Researcher: The target is a WXG100 family type VII secretion target from Nocardia, with this sequence: MSRHRVDTEALDALNAQLRGLLGFTDDQLTQIQQRMNLLHNGHGTSGPWTGDTADAARTTMDTWNAGAQKMRDGLAKMEAAGKTAHDSYTSTFAAILARLDRGPAPEGGPR

The starting design is a 68-residue minibinder: MSVEEAVKMALSILEKAKEIAEEIGSEDSEEYFRLAKENMYIYIEILAADPETRSEAEKAAKEFRKIV

Predicted starting complex, target first:
């Protein structure tokens, strides 16, 4: 319908895909943690997983968990920014696009 | 889902984040793209640490460099 739809739909689609990726990333992290635990627990026959390797695996898991949390926080910020950008794009950016072409802007709230 | 399929999905989401940041250019879309890059990099490092997924990590790193 309107040209402003492109900006809001793109933000909505990205947020939906990232929520899906976060869920899958949590599953993948769990599987990797289980695999690393098996390698670590199997060190009864191997020394490489008692010191540096065990510390590296734990550090990698901690880094992945911290990264996943940053992605969750970034998604929340993106959702808030998407609403702000939507309002800005429906009013302000519409004026820029109106140089090229004019279209009605749907308004769901106060002027 | 296999690790290979998950890597492709994560790379696709990273590509979309880049496209949106380039198209919109807002500070929030740029920050989201930076976070997506950081998380993809961390995911590649995790995969590289496991010998069973190291090959997939190397493939993912090549594709990651094409996007960024």
């Amino acid at each position: 319908m309107s040209r402003h739809r492109v900006d809001t739909e793109a933000l909505d689609a990205l947020n939906a895909q990232l929520r899906g990726l976060l869920g899958f990333t949590d599953d993948q992290l769990t599987q990797i943690q289980q695999r690393m635990n098996l390698l670590h627990n199997g060190h009864g026959t191997s020394g490489p997983w008692t010191g540096d390797t065990a510390d590296a695996a734990r550090t990698t898991m901690d880094t992945w968990n911290a990264g996943a949390q940053k992605m969750r926080d970034g998604l929340a910020k993106m959702e808030a920014a998407g609403k702000t950008a939507h309002d800005s794009y429906t009013s302000t950016f519409a004026a820029i696009l109106a140089r090229l072409d004019r279209g009605p802007a749907p308004e769901g709230g106060p002027r | 889902m296999s690790v290979e399929e998950a890597v492709k999905m994560a790379l696709s989401i990273l590509e979309k984040a880049k496209e949106i940041a380039e198209e919109i250019g807002s500070e929030d879309s740029e920050e989201y793209f930076r976070l997506a890059k950081e998380n993809m990099y961390i995911y590649i490092e995790i995969l590289a640490a496991d010998p069973e997924t190291r090959s997939e990590a190397e493939k993912a790193a090549k594709e990651f460099r094409k996007i960024v």

What does the site look like?

Modeller: It is mostly helical. The target offers nonpolar side chains such as Leu11, Leu21, Phe24, Trp64, Met71 and Phe93, among polar and charged ones such as Asn15, Gln28, Arg35 and Lys77. All structures and binding outcomes here are computed predictions, not measurements. Each trial is compared with the parent, the best design so far.

Researcher: In the computational model, does A17L+E38V tighten or loosen the complex with the target?

Modeller: It loosens the modelled complex. The binder gains a larger nonpolar side chain in helix 1 and loses a charge in helix 2. Neither the start nor the variant docks convincingly, so contacts cannot explain the result.

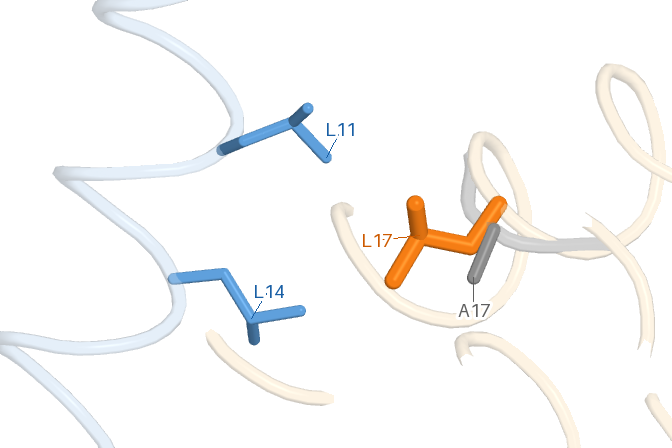
A17L is shown near target Leu11 and Leu14, with the old side chain gray, the new one orange and target residues blue. These views use one predicted model apiece and draw its polar contacts as dashes; the description keeps to bonds found in a majority of the models.

Researcher: Can you tell me whether Y32I+L35D damages the interface?

Modeller: No, predicted binding stays about the same. In binder helix 2, an aromatic ring becomes a branched aliphatic group and a leucine becomes an acid. There is no reliable placement before or after, and the start remains the parent.

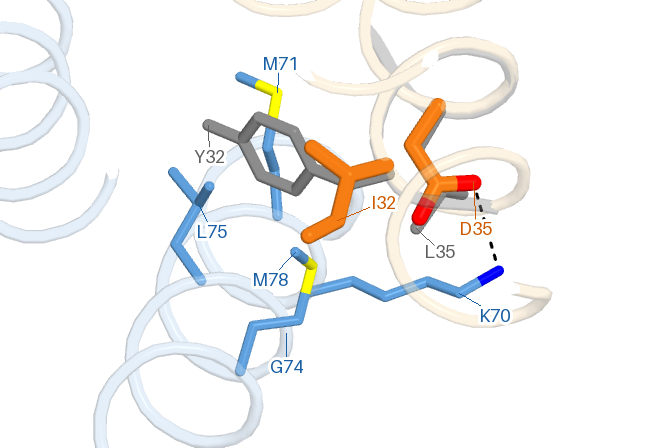
Y32I+L35D is shown with target Lys70, Met71, Leu75 and Met78.

Researcher: For binding to the target, is I13L+Y32M+E52D an upgrade or a downgrade?

Modeller: A predicted downgrade. The mutations reshape a nonpolar side chain in binder helix 1, remove a ring from helix 2 and shorten an acid in a loop. The binding mode is still uncertain, leaving no contacts to interpret.

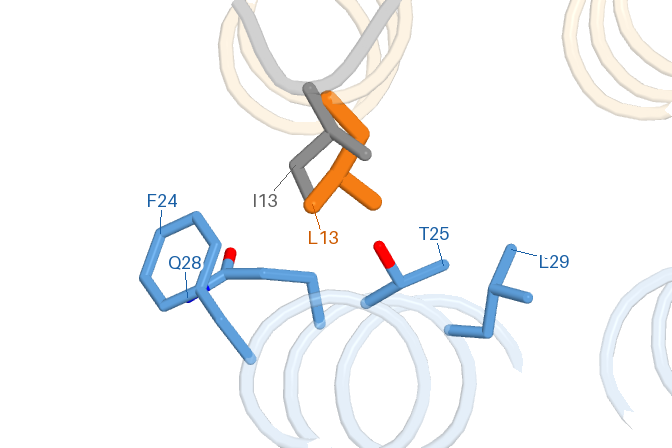
I13L is shown with target Phe24, Thr25, Gln28 and Leu29.

Researcher: Does E23R+I24L+K37A impair binding to the target?

Modeller: No, it improves predicted binding, and this variant becomes the parent. The previously unsettled binder now adopts a defined position. In its helix 1, Leu24 rests against target Val6, while Arg23 grazes target His4. Binder Ala37, in helix 2, has no consistent partner. The leucine's nonpolar contact may help, but the three mutations cannot be credited separately.

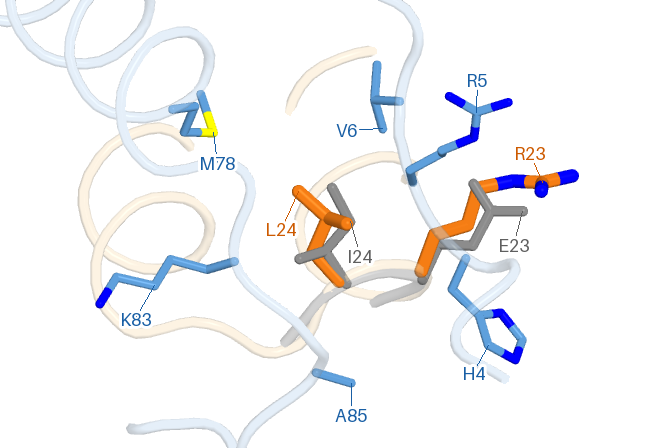
E23R+I24L is shown with target His4, Arg5 and Val6.

Researcher: Does V3S+A49S tighten or loosen the modelled complex?

Modeller: It is predicted to loosen it. In the parent, Val3 of helix 1 brushes target Phe24 and Gln28, and Ala49 of helix 2 sits against target Trp49. With two serines, the binder has no dependable placement. Hydroxyl groups may suit those aromatic neighbours poorly.

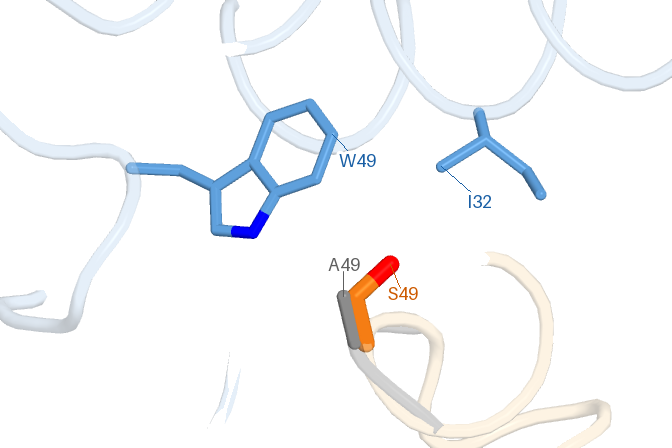
A49S is shown with target Ile32 and Trp49.

Researcher: Would L35R+I46M damage the interface?

Modeller: No, it is expected to benefit binding greatly, and it gives us the new parent. Both mutations are in helix 2, and the binder repositions. Its Ile46 lay against target Leu29, Ile32, Thr60 and Trp64. Met46 nestles among target Trp64, Gly67, Ala68 and Met71, with a backbone hydrogen bond to Trp64. Binder Leu35 touched target Lys70, whereas Arg35 lies along target Lys77 and Met78, despite that lysine's nearby positive charge.

Elsewhere, binder Val3 now presses on target Phe24, and binder Ile20 and Tyr32 on target Leu11. Packing is lost between binder Met9 and target Gln17, and from binder Ala10 and Ile13 to target Leu21. Flexible methionine may fit well over the small glycine and alanine, though either mutation could drive the gain.

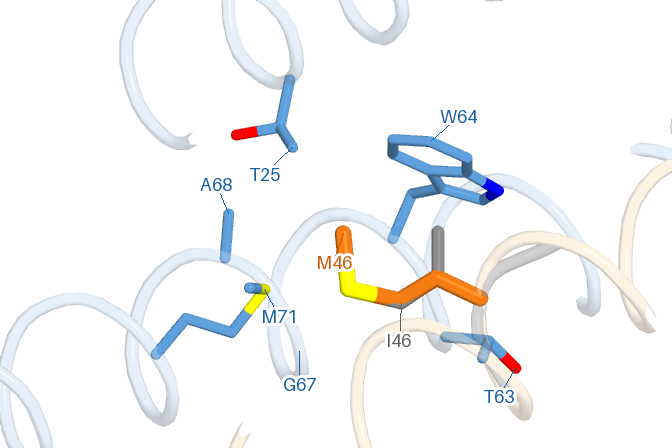
I46M is shown with target Trp64, Gly67, Ala68 and Met71.

Researcher: Is I42T+Y43F an upgrade or a downgrade?

Modeller: A large downgrade in predicted binding. In binder helix 2, Ile42 covered target Gly67, Lys70 and Met71, while Tyr43 met target Leu21, Thr25, Gln28 and Met71, hydrogen bonding to Gln28. The smaller Thr42 keeps no stable contact, and Phe43, lacking the hydroxyl, only skims target Leu21. The binder also moves, so its Ile20 leaves target Leu11 and its Tyr32 leaves target Leu14 and Asn15. Lost packing and the missing hydrogen bond may both contribute.

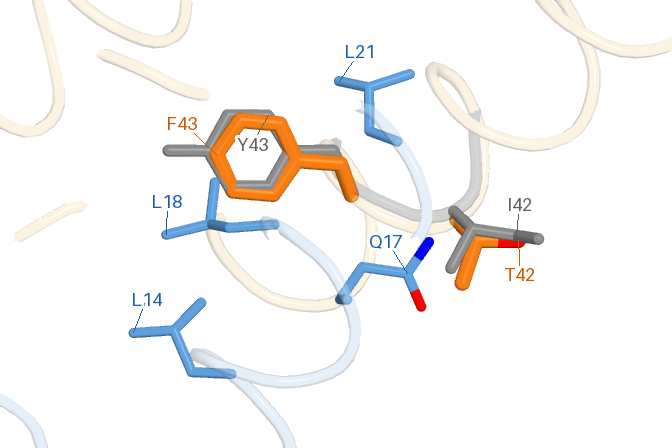
I42T+Y43F is shown with target Leu14, Gln17, Leu18 and Leu21.

Researcher: Does L24P+D28G impair binding?

Modeller: No, predicted binding is left about intact, and the parent is kept. Leu24 in binder helix 1 leaned on target Asp7, and Asp28 in helix 2 on target Gly82. Pro24 only brushes target Arg3 and Tyr89, and Gly28 target Ala81 and Ala85. Proline and glycine usually weaken helices, but may be tolerated near these helix ends. New contacts might also compensate: binder Ile20 with target Ala10, and binder Glu31 with target Ala81.

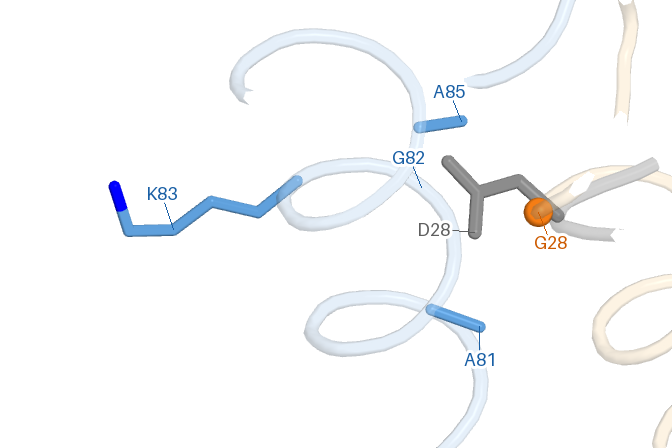
D28G is shown with target Ala81, Gly82, Lys83 and Ala85.

Researcher: In the model, does M9L+M46I tighten or loosen the complex?

Modeller: It loosens the modelled complex severely. The parent's Met9, in helix 1, touches target Leu21, and its Met46 occupies the patch around target Trp64 and Met71. The variant cannot be placed reliably. Branched side chains may fit where methionine does less easily, though the two effects are not separated.

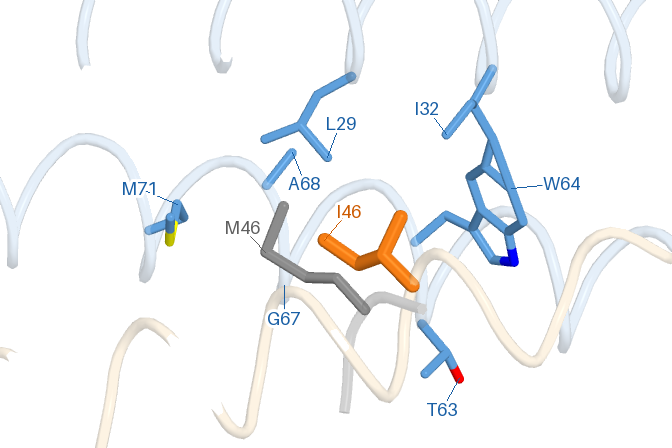
M46I is shown with target Trp64, Gly67, Ala68 and Met71.

Researcher: Can you say whether F33D+D50M damages the interface?

Modeller: Yes, binding is expected to suffer badly. Phe33 in binder helix 2 lies against target Phe93. Binder Asp50, in a loop, touches target Ile32 and forms a salt bridge with target Arg35. The variant has no clear binding mode, plausibly because it puts a charge at an aromatic contact and removes one from an ion pair.

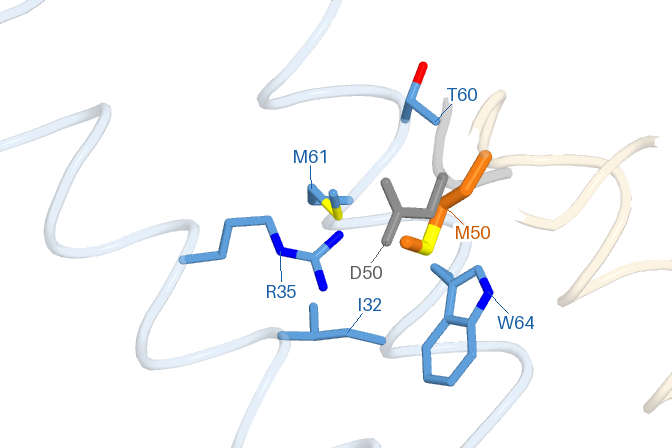
D50M is shown with target Ile32, Arg35 and Trp64.

Researcher: Is S29A+A49S+K62E an upgrade or a downgrade?

Modeller: A steep predicted downgrade, with no trustworthy docking. The parent's Ser29 in helix 2 and Lys62 in helix 3 make no lasting target contact. Its Ala49 touches target Thr63 and has a backbone hydrogen bond to target Thr60. That makes A49S a suspect, although the other mutations could act indirectly.

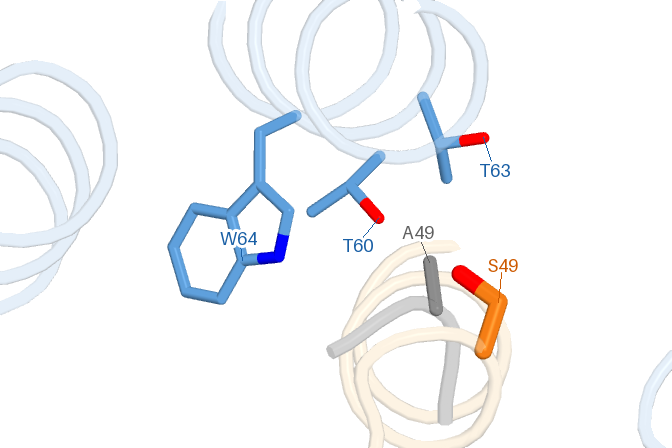
A49S is shown with target Thr60, Thr63 and Trp64.

Researcher: Does A6T+A17M impair binding?

Modeller: Yes, predicted binding is heavily impaired. In binder helix 1, Ala6 sits against target Phe24 and Ala17 just reaches target Leu14. With both enlarged, the binder finds no settled position. This helix face may have little room to spare.

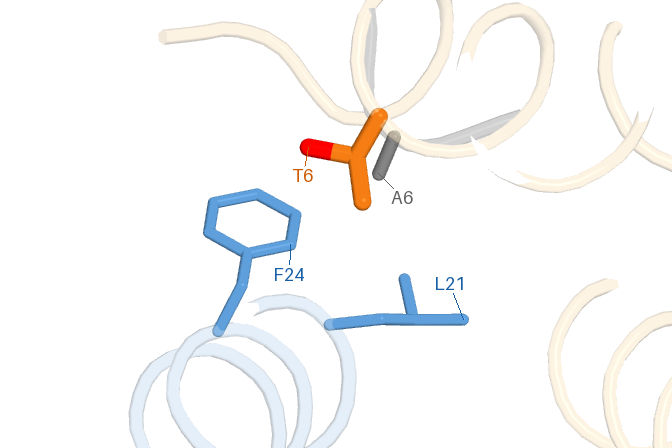
A6T is shown with target Leu21 and Phe24.

Researcher: Does M9L+A49S+K59R tighten or loosen the complex?

Modeller: It loosens the computed complex greatly. The parent's Met9 meets target Leu21 and its Ala49 meets target Thr60 and Thr63, while its Lys59, in helix 3, has no regular partner. The variant's placement is uncertain. M9L and A49S both recur from earlier setbacks, but neither appears alone, so the cause stays open.

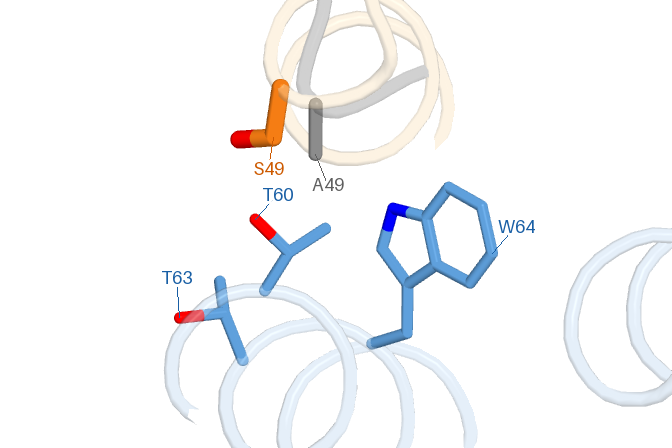
A49S is shown beside target Thr60, Thr63 and Trp64.

Researcher: Would Y41F+D50N damage the interface?

Modeller: Yes, predicted binding suffers sharply. Tyr41 in binder helix 2 lies against target Ile96, Arg99 and Leu100, and binder Asp50 pairs with target Arg35. The mutations roughly preserve shape while removing a hydroxyl and a charge, yet no convincing complex remains. Losing the salt bridge is a plausible reason that also fits the D50M variant.

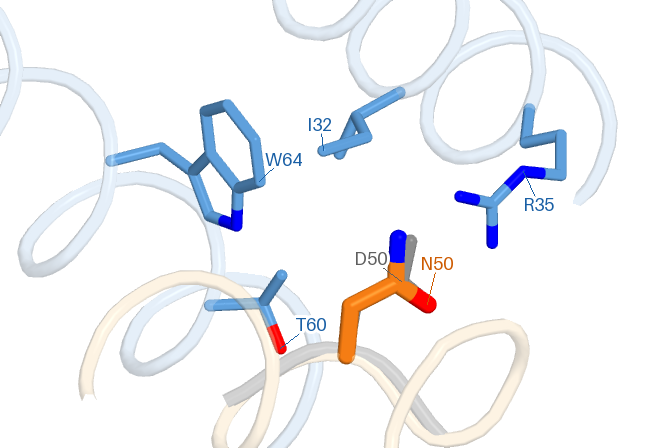
D50N is shown with target Ile32, Arg35, Thr60 and Trp64.

Researcher: Is D28Q+A49T an upgrade or a downgrade?

Modeller: A major downgrade in the prediction. Binder Asp28 touched target Gly82, and binder Ala49 target Thr60 and Thr63, but the variant has no dependable position. Since position 28 accepted glycine earlier, I suspect crowding by the branched threonine, though glutamine could bring its own problem.

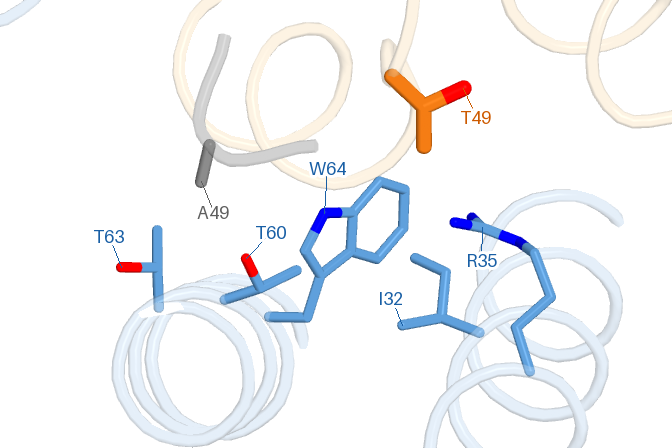
A49T is shown with target Thr60, Thr63 and Trp64.

Researcher: Does Y32H+F33I impair binding?

Modeller: Yes, modelled binding is much weaker. In binder helix 2, Tyr32 contacts target Leu11, Leu14, Asn15 and Met78, hydrogen bonding to Asn15, while Phe33 meets target Phe93. The variant does not dock reliably. Its smaller side chains may be unable to cover those surfaces.

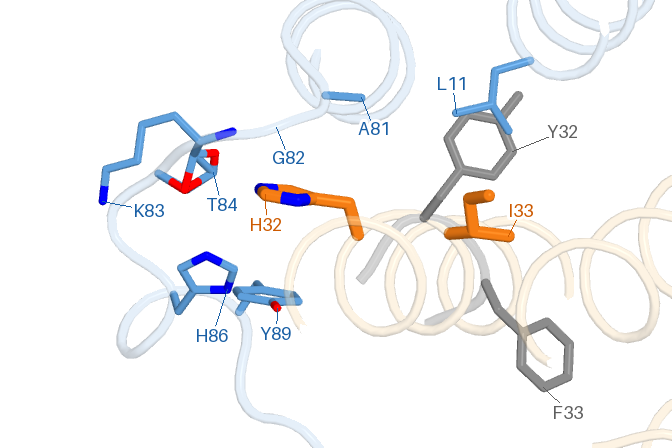
Y32H+F33I is shown with target Leu11, His86 and Tyr89.

Researcher: Which design is best overall?

Modeller: The one carrying E23R+I24L+K37A and L35R+I46M. It has a confidently modelled interface and is predicted to bind far better than the start. Its sequence is: MSVEEAVKMALSILEKAKEIAERLGSEDSEEYFRRAAENMYIYIEMLAADPETRSEAEKAAKEFRKIV

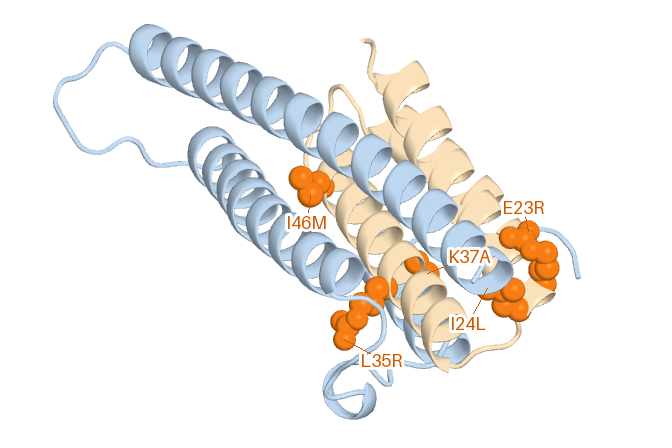
The whole final complex is shown with the target pale blue, the binder pale orange and the side chains that differ from the start as orange spheres.

Researcher: What does this target want from a binder?

Modeller: The predictions favor an interface carried by binder helix 2, although every trial combines mutations, so individual preferences are inferred. At its centre, they favor flexible Met46 against target Trp64 and Met71, nonpolar Ile42 alongside, and Tyr43 hydrogen bonding to target Gln28. They also favor aromatics at binder positions 32, 33 and 41, facing target Asn15, Phe93 and Leu100 respectively. Binder Arg35 comes with the largest gain despite its like-charged neighbour.

Around that core, the predictions favor an acid at binder position 50 for target Arg35, methionine at binder position 9 and small alanines at 6, 17 and 49, while positions 24 and 28 show some latitude. They disfavor enlarging those alanines or making them polar, swapping the methionines at 9 and 46 for branched residues, shrinking the aromatics, and neutralizing binder Asp50.